The target, a HEPN domain-containing protein from a Cyclobacteriaceae bacterium: MDNLALEKLINEANLLLIRAENELEKPQKEMVSFAACQTSKLSIFKFLKAYLAKNKVKITDSDSLMHLYDKCKKYNGSFIDIQIQKMGCVSDTHCDMEEYCMEPKYVAECVNRAKDIRRLLYQS

The starting binder, a 116-residue nanobody (VHH): EVQLVESGGGLVQAGGSLGLSCSASGLIVQIYPMGWYRQAPGKQREFVARIDFDGDTDYADTVKGRFTISRDNAKNTVYLQMNSLKPEDTAVYYCSSNSVVFGSYWGQGTLVTVSS

Folding the sequences together gives this model.
């Protein structure tokens, strides 16, 4: 991944995170928490991918979110403390994600985990 | 091409106030860390203020309580409001941003002169 493509990926991840945060700030009757949850998941995915690409760790098009996270933990132990595997928003099963993502407080946790990953990206 | 253009510098008496602006093009101020630095003649460039993605701010101890960084995402502009100015605040003020990929971006600077 060249530097321009990497910069674009980081910008996309940040814009998604802003979109998820804006959704969570809405009055509850206007909020689409499931959409914010999906947006947070995509932001997490893009930040993990950007971290690995910046640090020259090999990634493939078939890497899942959890596979990227495992690579990040292997490369930098600080990722262990983020514990995104505990968040239902990163689940591969629709049932788990649907149940988790209906609660705004749980979606806010996923937004916060995306911010934690971003912090590690900007430290590297 | 990223450009940061500062404006609003000038001559002001001690105790006065001045507002600086930084107009950005080629980057989105909402998703880049933004800050202000200053350099007095013969001295090293020093940190003044920064604003992060969440709007959280951080200031040098020498300016806390007197200076305020803010941004207007619709205008793609960052501001530095400087109150209770002192002669020690005389410097060229630089707007800055940072990309984890391309490194730091700097404006051309705007001169602030505080007379006693």
């Amino acid at each position: 991944m060249d530097n321009l493509a990497l910069e674009k990926l980081i910008n996309e991840a940040n814009l998604l995170l802003i979109r998820a945060e804006n959704e969570l700030e809405k009055p509850q009757k206007e909020m689409v928490s499931f959409a914010a949850c999906q947006t947070s998941k995509l932001s997490i995915f893009k930040f993990l991918k950007a971290y690995l690409a910046k640090n020259k760790v090999k990634i493939t098009d078939s890497d899942s979110l959890m596979h990227l996270y495992d690579k990040c933990k292997k490369y930098n132990g600080s990722f262990i403390d983020i514990q995104i595997q505990k968040m239902g928003c990163v689940s591969d099963t629709h049932c788990d994600m649907e149940e988790y993502c209906m609660e705004p407080k749980y979606v806010a946790e996923c937004v916060n985990r995306a911010k934690d990953i971003r912090r590690l990206l900007y430290q590297s | 091409e990223v450009q940061l253009v500062e404006s609003g510098g000038g001559l002001v008496q001690a105790g006065g106030s001045l507002g600086l602006s930084c107009s950005a093009s080629g980057l989105i101020v909402q998703i880049y860390p933004m800050g202000w630095y200053r350099q007095a003649p013969g001295k090293q460039r020093e940190f003044v203020a920064r604003i992060d993605f969440d709007g959280d701010t951080d200031y040098a101890d020498t300016v806390k309580g007197r200076f305020t960084i803010s941004r207007d995402n619709a205008k793609n502009t960052v501001y530095l409001q400087m109150n209770s100015l002192k002669p020690e605040d005389t410097a060229v003020y630089y707007c800055s941003s940072n990309s984890v990929v391309f490194g730091s971006y700097w404006g051309q600077g705007t001169l602030v002169t505080v007379s006693s």

The site was a helical surface formed by target residues from N3 to E21, together with K54 and the stretch from K115 to Y122. The nanobody's CDR1 lay mainly against target E7 through I18, CDR2 faced K115, R118 and Y122, and CDR3 reached N3, L6, E7, K54 and Y122. Numbering is sequential along each chain and follows no antibody scheme, and all mutations were in the binder. Every structure and binding effect here came from computer models, with nothing measured.

## Trial 1: position 99

S to V at position 99 replaced a CDR3 serine that hydrogen-bonded to target E7. Predicted binding was far weaker, and the variant could not be placed reliably. Valine has no hydroxyl, so it probably left the target's carboxylate facing a nonpolar group.

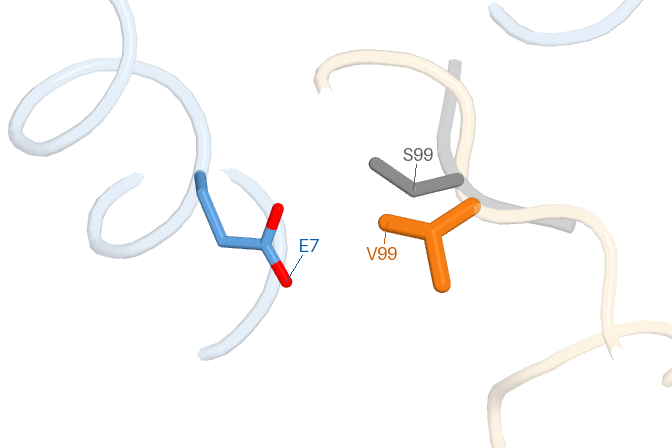
S to V at position 99 near target E7, with the old side chain gray, the new one orange and the target blue. The close-ups each come from a single predicted structure, whose polar contacts are dashed; the text goes by what most predictions agree on, which may be fewer bonds.

## Trial 2: positions 53 and 102

F to L at position 53 came with F to N at position 102. Binder F53 had packed against target R118 and Y122, and F102 against N3 and E7. The pair was predicted to be damaging. No dependable pose emerged, though losing either ring could have reduced packing.

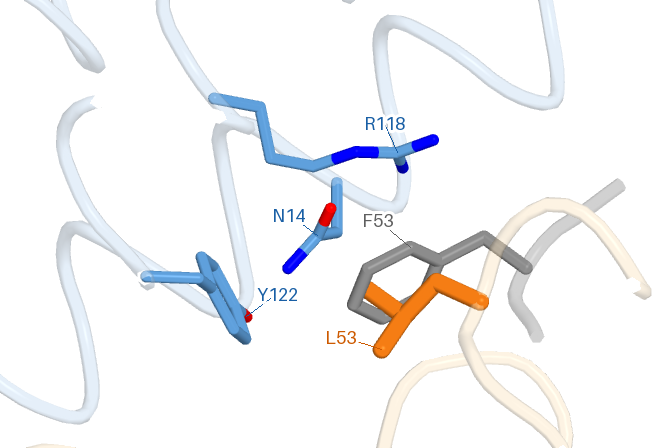
F to L at position 53, with target N14, R118 and Y122.

## Trial 3: positions 31 and 102

I to V at position 31 shortened a side chain touching target N11, N14, L15 and I18, while F to N at position 102 again removed the ring beside N3 and E7. The modelled interaction got much weaker, and its geometry was uncertain. Since trial 2 shared the second mutation, trimming I31 seemed costlier than putting leucine at 53.

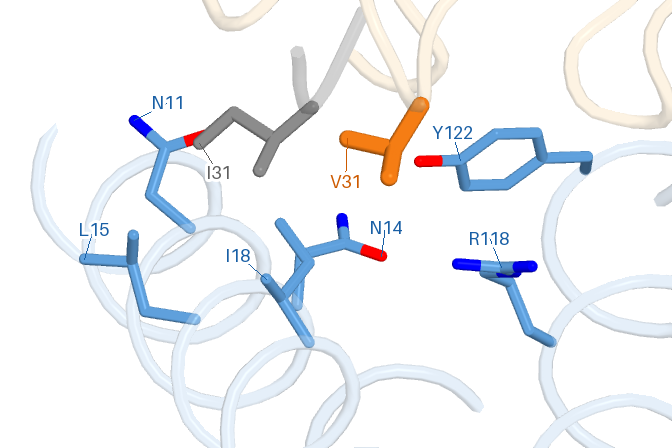
I to V at position 31, with target residues including N11, N14, L15 and I18.

## Trial 4: positions 32 and 33

Y to R at position 32 was paired with P to L at position 33. The tyrosine had hydrogen-bonded to target E7 and N11, and the proline had rested against Y122. This was predicted to be very damaging, with no trustworthy pose. Lost hydrogen bonds or a less rigid CDR1 could have been responsible.

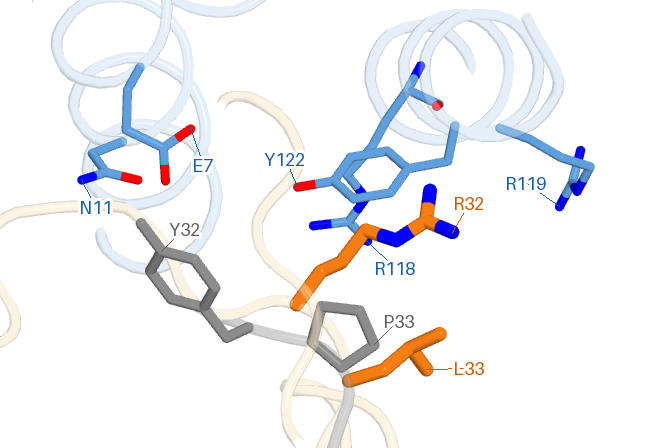
Y to R at position 32 and P to L at position 33, laid onto the earlier pose near target E7, N11 and Y122.

## Trial 5: positions 54 and 101

D to A at position 54 removed the charge that formed salt bridges with target K115 and R118, close to the like-charged E21. V to F at position 101 enlarged a residue touching target N3, L6 and E7. Predicted binding was much weaker. The binder's placement was unclear, leaving both lost charge pairing and crowding plausible.

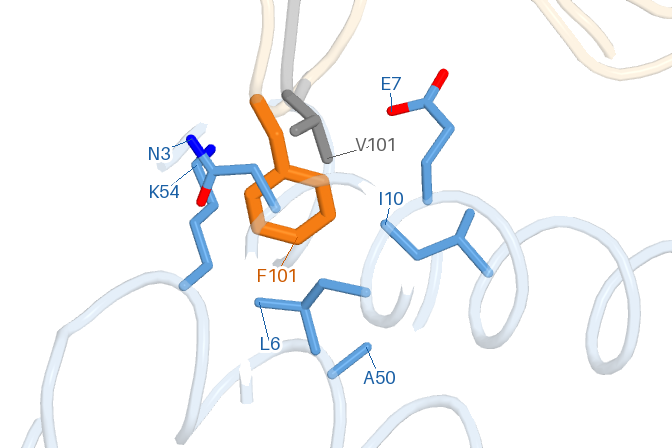
V to F at position 101, with target residues including N3, L6, E7 and I10.

## Trial 6: positions 53 and 58

F to Q at position 53 replaced the ring against target R118 and Y122, and D to E at position 58 changed a residue with no lasting target contact. The pair was predicted to be advantageous and replaced the starting design as the current lead.

Binder Q53 still lay against R118 and now hydrogen-bonded to Y122, while binder V100 gained contact with target L121. E58 stayed off the interface. An amide plausibly suited these polar neighbours better than a phenyl ring, although the two mutations were not tested separately.

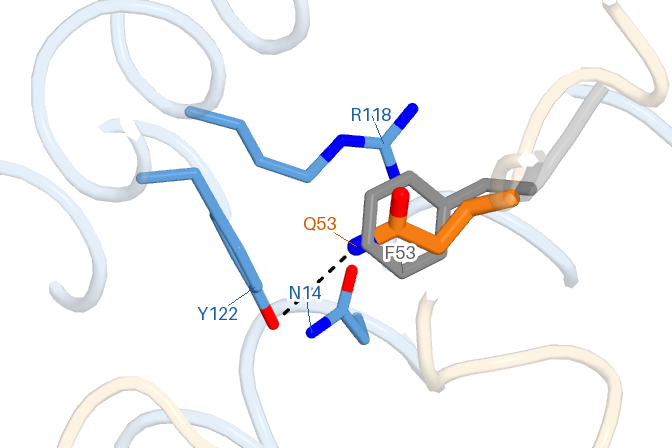
F to Q at position 53, with target N14, R118 and Y122.

## Trial 7: positions 28 and 31

I to L at position 28 altered a residue that only grazed target L15, and I to M at position 31 altered one nestled against N11, N14 and L15. The modelled interaction got far weaker and gave no reliable structure. Together with trial 3, this hinted that position 31 needed isoleucine's particular shape, though neither trial changed it alone.

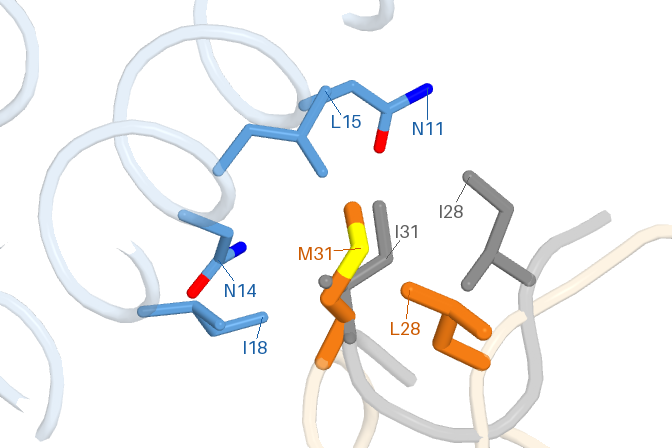
I to M at position 31 and I to L at position 28, with target N11, N14, L15 and I18.

## Trial 8: positions 32 and 54

Y to L at position 32 removed the hydrogen-bond partner of target E7 and N11. D to N at position 54 neutralized the salt-bridge partner of target K115 and R118. The combination was predicted to be severely damaging. New contacts could not be assigned, but any relief of repulsion from target E21 apparently did not cover the polar interactions given up.

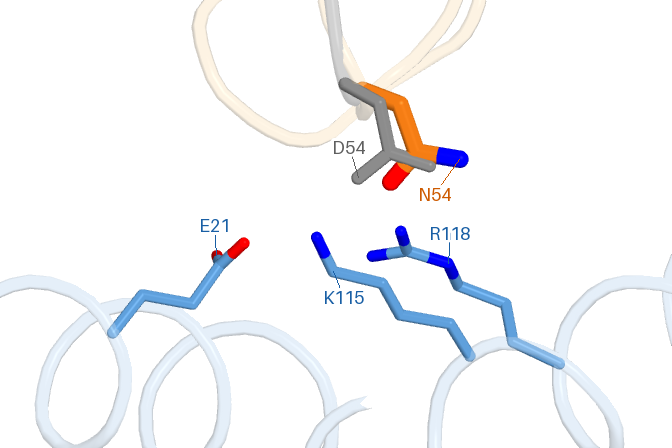
D to N at position 54, laid onto the earlier pose near target E21, K115 and R118.

## Trial 9: positions 28 and 53

I to D at position 28 changed the residue brushing target L15, and Q to F at position 53 replaced the glutamine that touched R118 and hydrogen-bonded to Y122. Predicted binding was far weaker.

Binder D28 still only brushed L15. F53 contacted R118 and Y122 without the hydrogen bond, and binder V100 lost target L121. This reversal supported a role for glutamine, though placing a charge near a leucine may also have hurt.

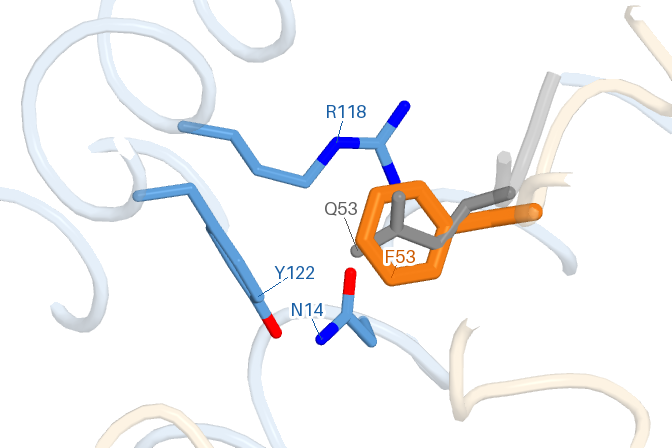
Q to F at position 53, with target N14, R118 and Y122.

## Trial 10: positions 56 and 104

D to N at position 56 in CDR2 came with S to T at position 104 in CDR3. Neither old residue touched the target consistently. The modelled interaction got stronger, and both mutations joined the current lead. The new residues also stayed off the target, so contacts did not explain the gain.

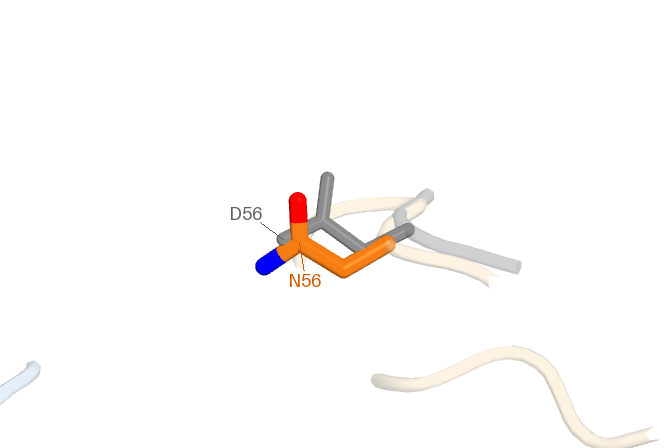
D to N at position 56, with no target residue close enough to draw.

## Trial 11: position 98

N to Y at position 98 enlarged a CDR3 residue that scarcely reached target Y122. Predicted binding was stronger, and the mutation was carried forward. Binder Y98 packed against Y122, suggesting that the larger aromatic side chain turned a marginal contact into a useful one.

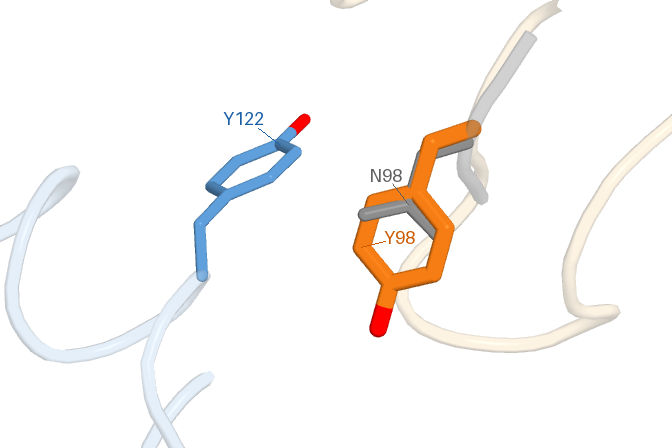
N to Y at position 98, beside target Y122.

## Trial 12: position 98

Y to Q at position 98 exchanged the ring lying against target Y122 for a flexible amide. This was predicted to be damaging. Like the original asparagine, glutamine made only glancing contact, which pointed to the ring's broad surface as the useful feature.

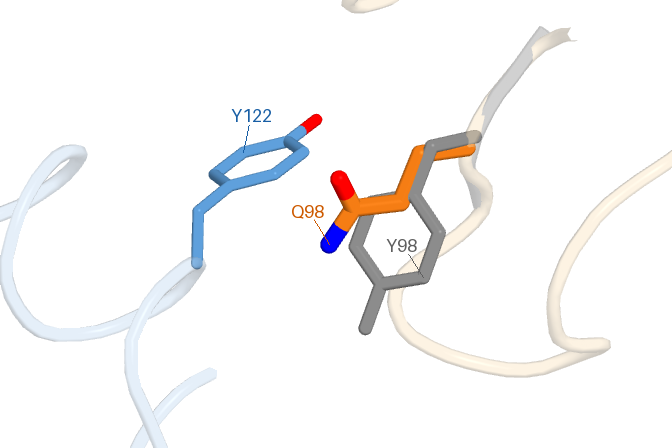
Y to Q at position 98, beside target Y122.

## Trial 13: positions 30 and 53

Q to I at position 30 changed a residue touching target I18, and Q to R at position 53 changed the partner of R118 and Y122. The modelled interaction got much weaker, with no convincing pose. Arginine may have been repelled by target R118, but a cost at position 30 could not be excluded.

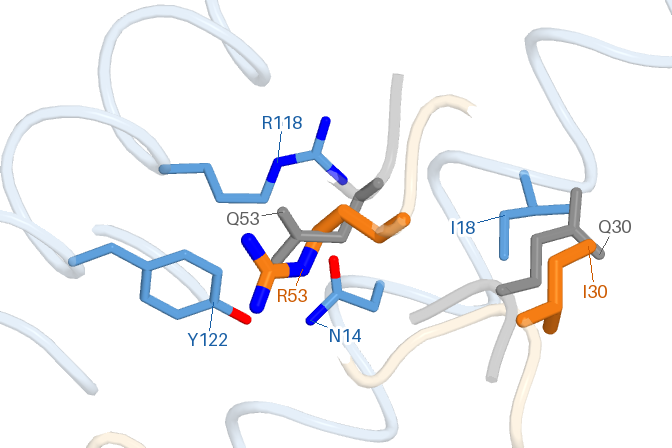
Q to R at position 53 and Q to I at position 30, with target N14, I18, R118 and Y122.

## Trial 14: positions 100 and 102

V to F at position 100 accompanied F to T at position 102. In the current lead, V100 contacted target K54 and Y122, and F102 covered N3 and E7. Predicted binding was far weaker.

Binder F100 kept valine's contacts and added target I10 and L121, whereas T102 only skimmed E7. Losing the ring at 102 may have outweighed the extra packing, or the ring at 100 may have fitted poorly.

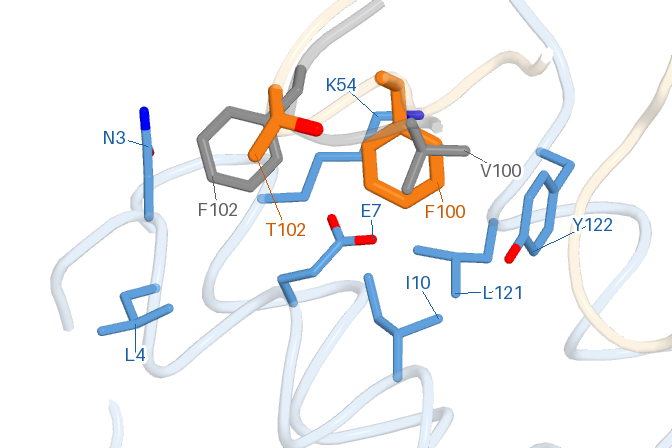
V to F at position 100 and F to T at position 102, with target residues including N3, E7, I10, K54, L121 and Y122.

## Trial 15: positions 32 and 100

Y to R at position 32 replaced the tyrosine bonded to target E7 and N11, and V to A at position 100 shrank the residue against K54 and Y122. The pair was predicted to be damaging.

Binder R32 formed a salt bridge with E7 but lacked the bond to N11. A100 still touched Y122 and made a backbone hydrogen bond to target K54. Elsewhere, binder F102 gained target L4 and binder I31 lost target L15. The new polar contacts apparently did not replace what tyrosine and valine had supplied.

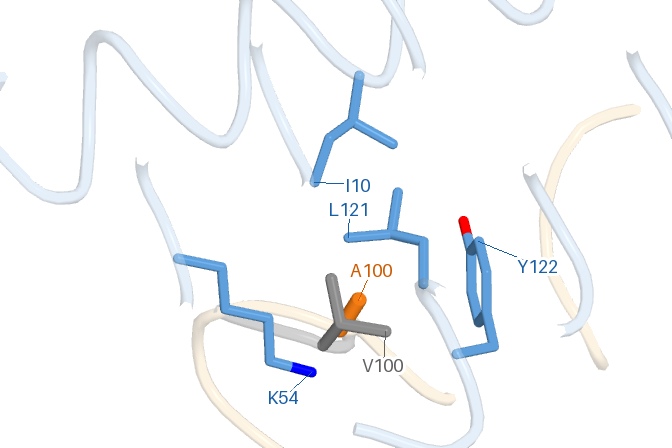
V to A at position 100, with target I10, K54, L121 and Y122.

## Trial 16: positions 98 and 100

Y to Q at position 98 removed the ring against target Y122, while V to I at position 100 extended the residue touching K54 and Y122. The modelled interaction got weaker.

Binder Q98 had no persistent contact, I100 added target I10 and L121, and binder Y32 and F102 gained packing with target N11 and L4, respectively. Glutamine at 98 had already been damaging alone, and the extra contacts seemingly could not rescue it.

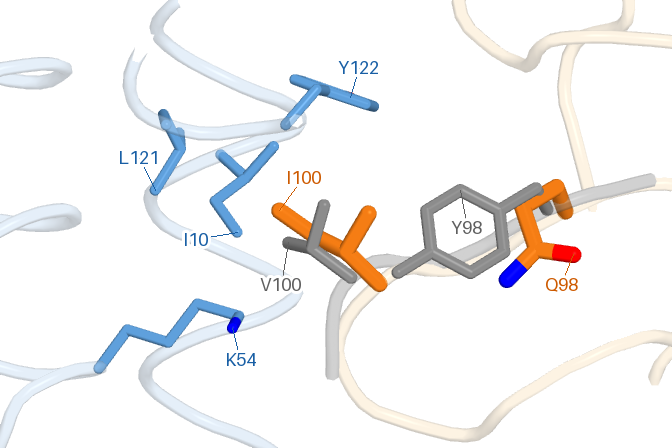
V to I at position 100 and Y to Q at position 98, with target I10, K54, L121 and Y122.

## Trial 17: position 56

N to D at position 56 restored the original residue at a spot with no regular target contact. It was predicted to be tolerated, with little change, and the current lead kept N56. D56 stayed off the target, while binder Y32 gained packing with target N11. This suggested that the gain in trial 10 owed more to threonine at 104.

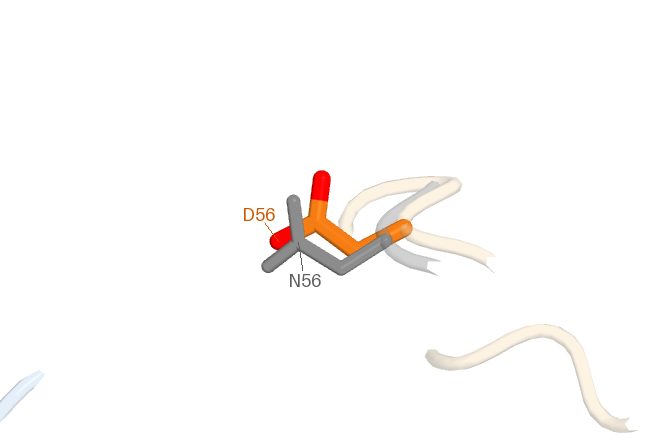
N to D at position 56, with no target residue near enough to show.

## Trial 18: position 101

V to T at position 101 put a hydroxyl on a residue touching target N3, L6 and E7. Predicted binding was about the same, so the current lead kept valine. T101 retained N3 and E7, lost L6 and hydrogen-bonded to E7, while binder V100 gained target I10. The new bond may have roughly balanced the lost nonpolar contact.

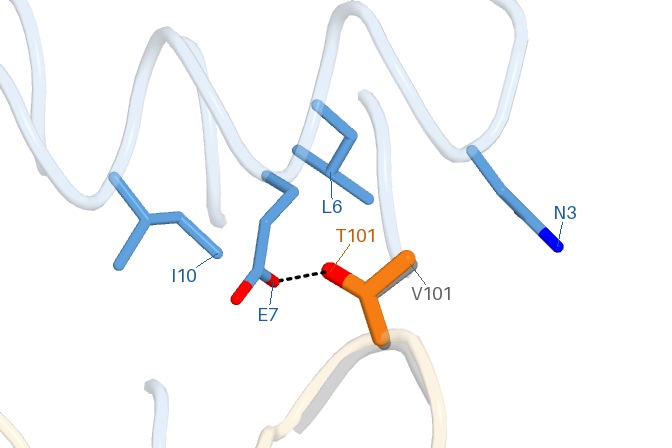
V to T at position 101, with target N3, L6, E7 and I10.

## The final design and what the predictions favor

The best design overall came from trial 11: EVQLVESGGGLVQAGGSLGLSCSASGLIVQIYPMGWYRQAPGKQREFVARIDQDGNTEYADTVKGRFTISRDNAKNTVYLQMNSLKPEDTAVYYCSSYSVVFGTYWGQGTLVTVSS

It carried F to Q at position 53, D to N at 56, D to E at 58, N to Y at 98 and S to T at 104. Its predicted binding was far stronger than the starting design's, and its interface was modelled with confidence.

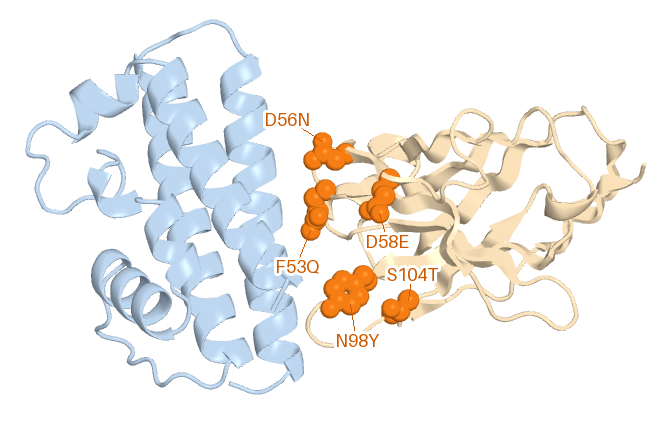
The whole final complex, with the target pale blue, the binder pale orange and the side chains that differ from the start as orange spheres.

Around target Y122, the predictions favor an aromatic ring at binder position 98, the best-isolated gain, and a neutral hydrogen-bonding amide at 53. Toward target E7 and N11, they favor hydroxyl-bearing side chains, with binder Y32 reaching both and S99 reaching E7. They also favor keeping an acid at binder 54 for target K115 and R118, isoleucine at 31, proline at 33 and a ring at 102, though that evidence came from paired mutations. Position 101 accepted either compact valine or threonine, and threonine at 104 appeared helpful for reasons the contacts did not reveal.

The predictions argue against valine at 99 and amides at 98. Less certainly, they disfavor a positive charge at 53, a neutral residue at 54 and any reshaping of I31. Larger side chains at 100 reached more of the target without making up for their companion mutations, so valine remained the best-supported choice there.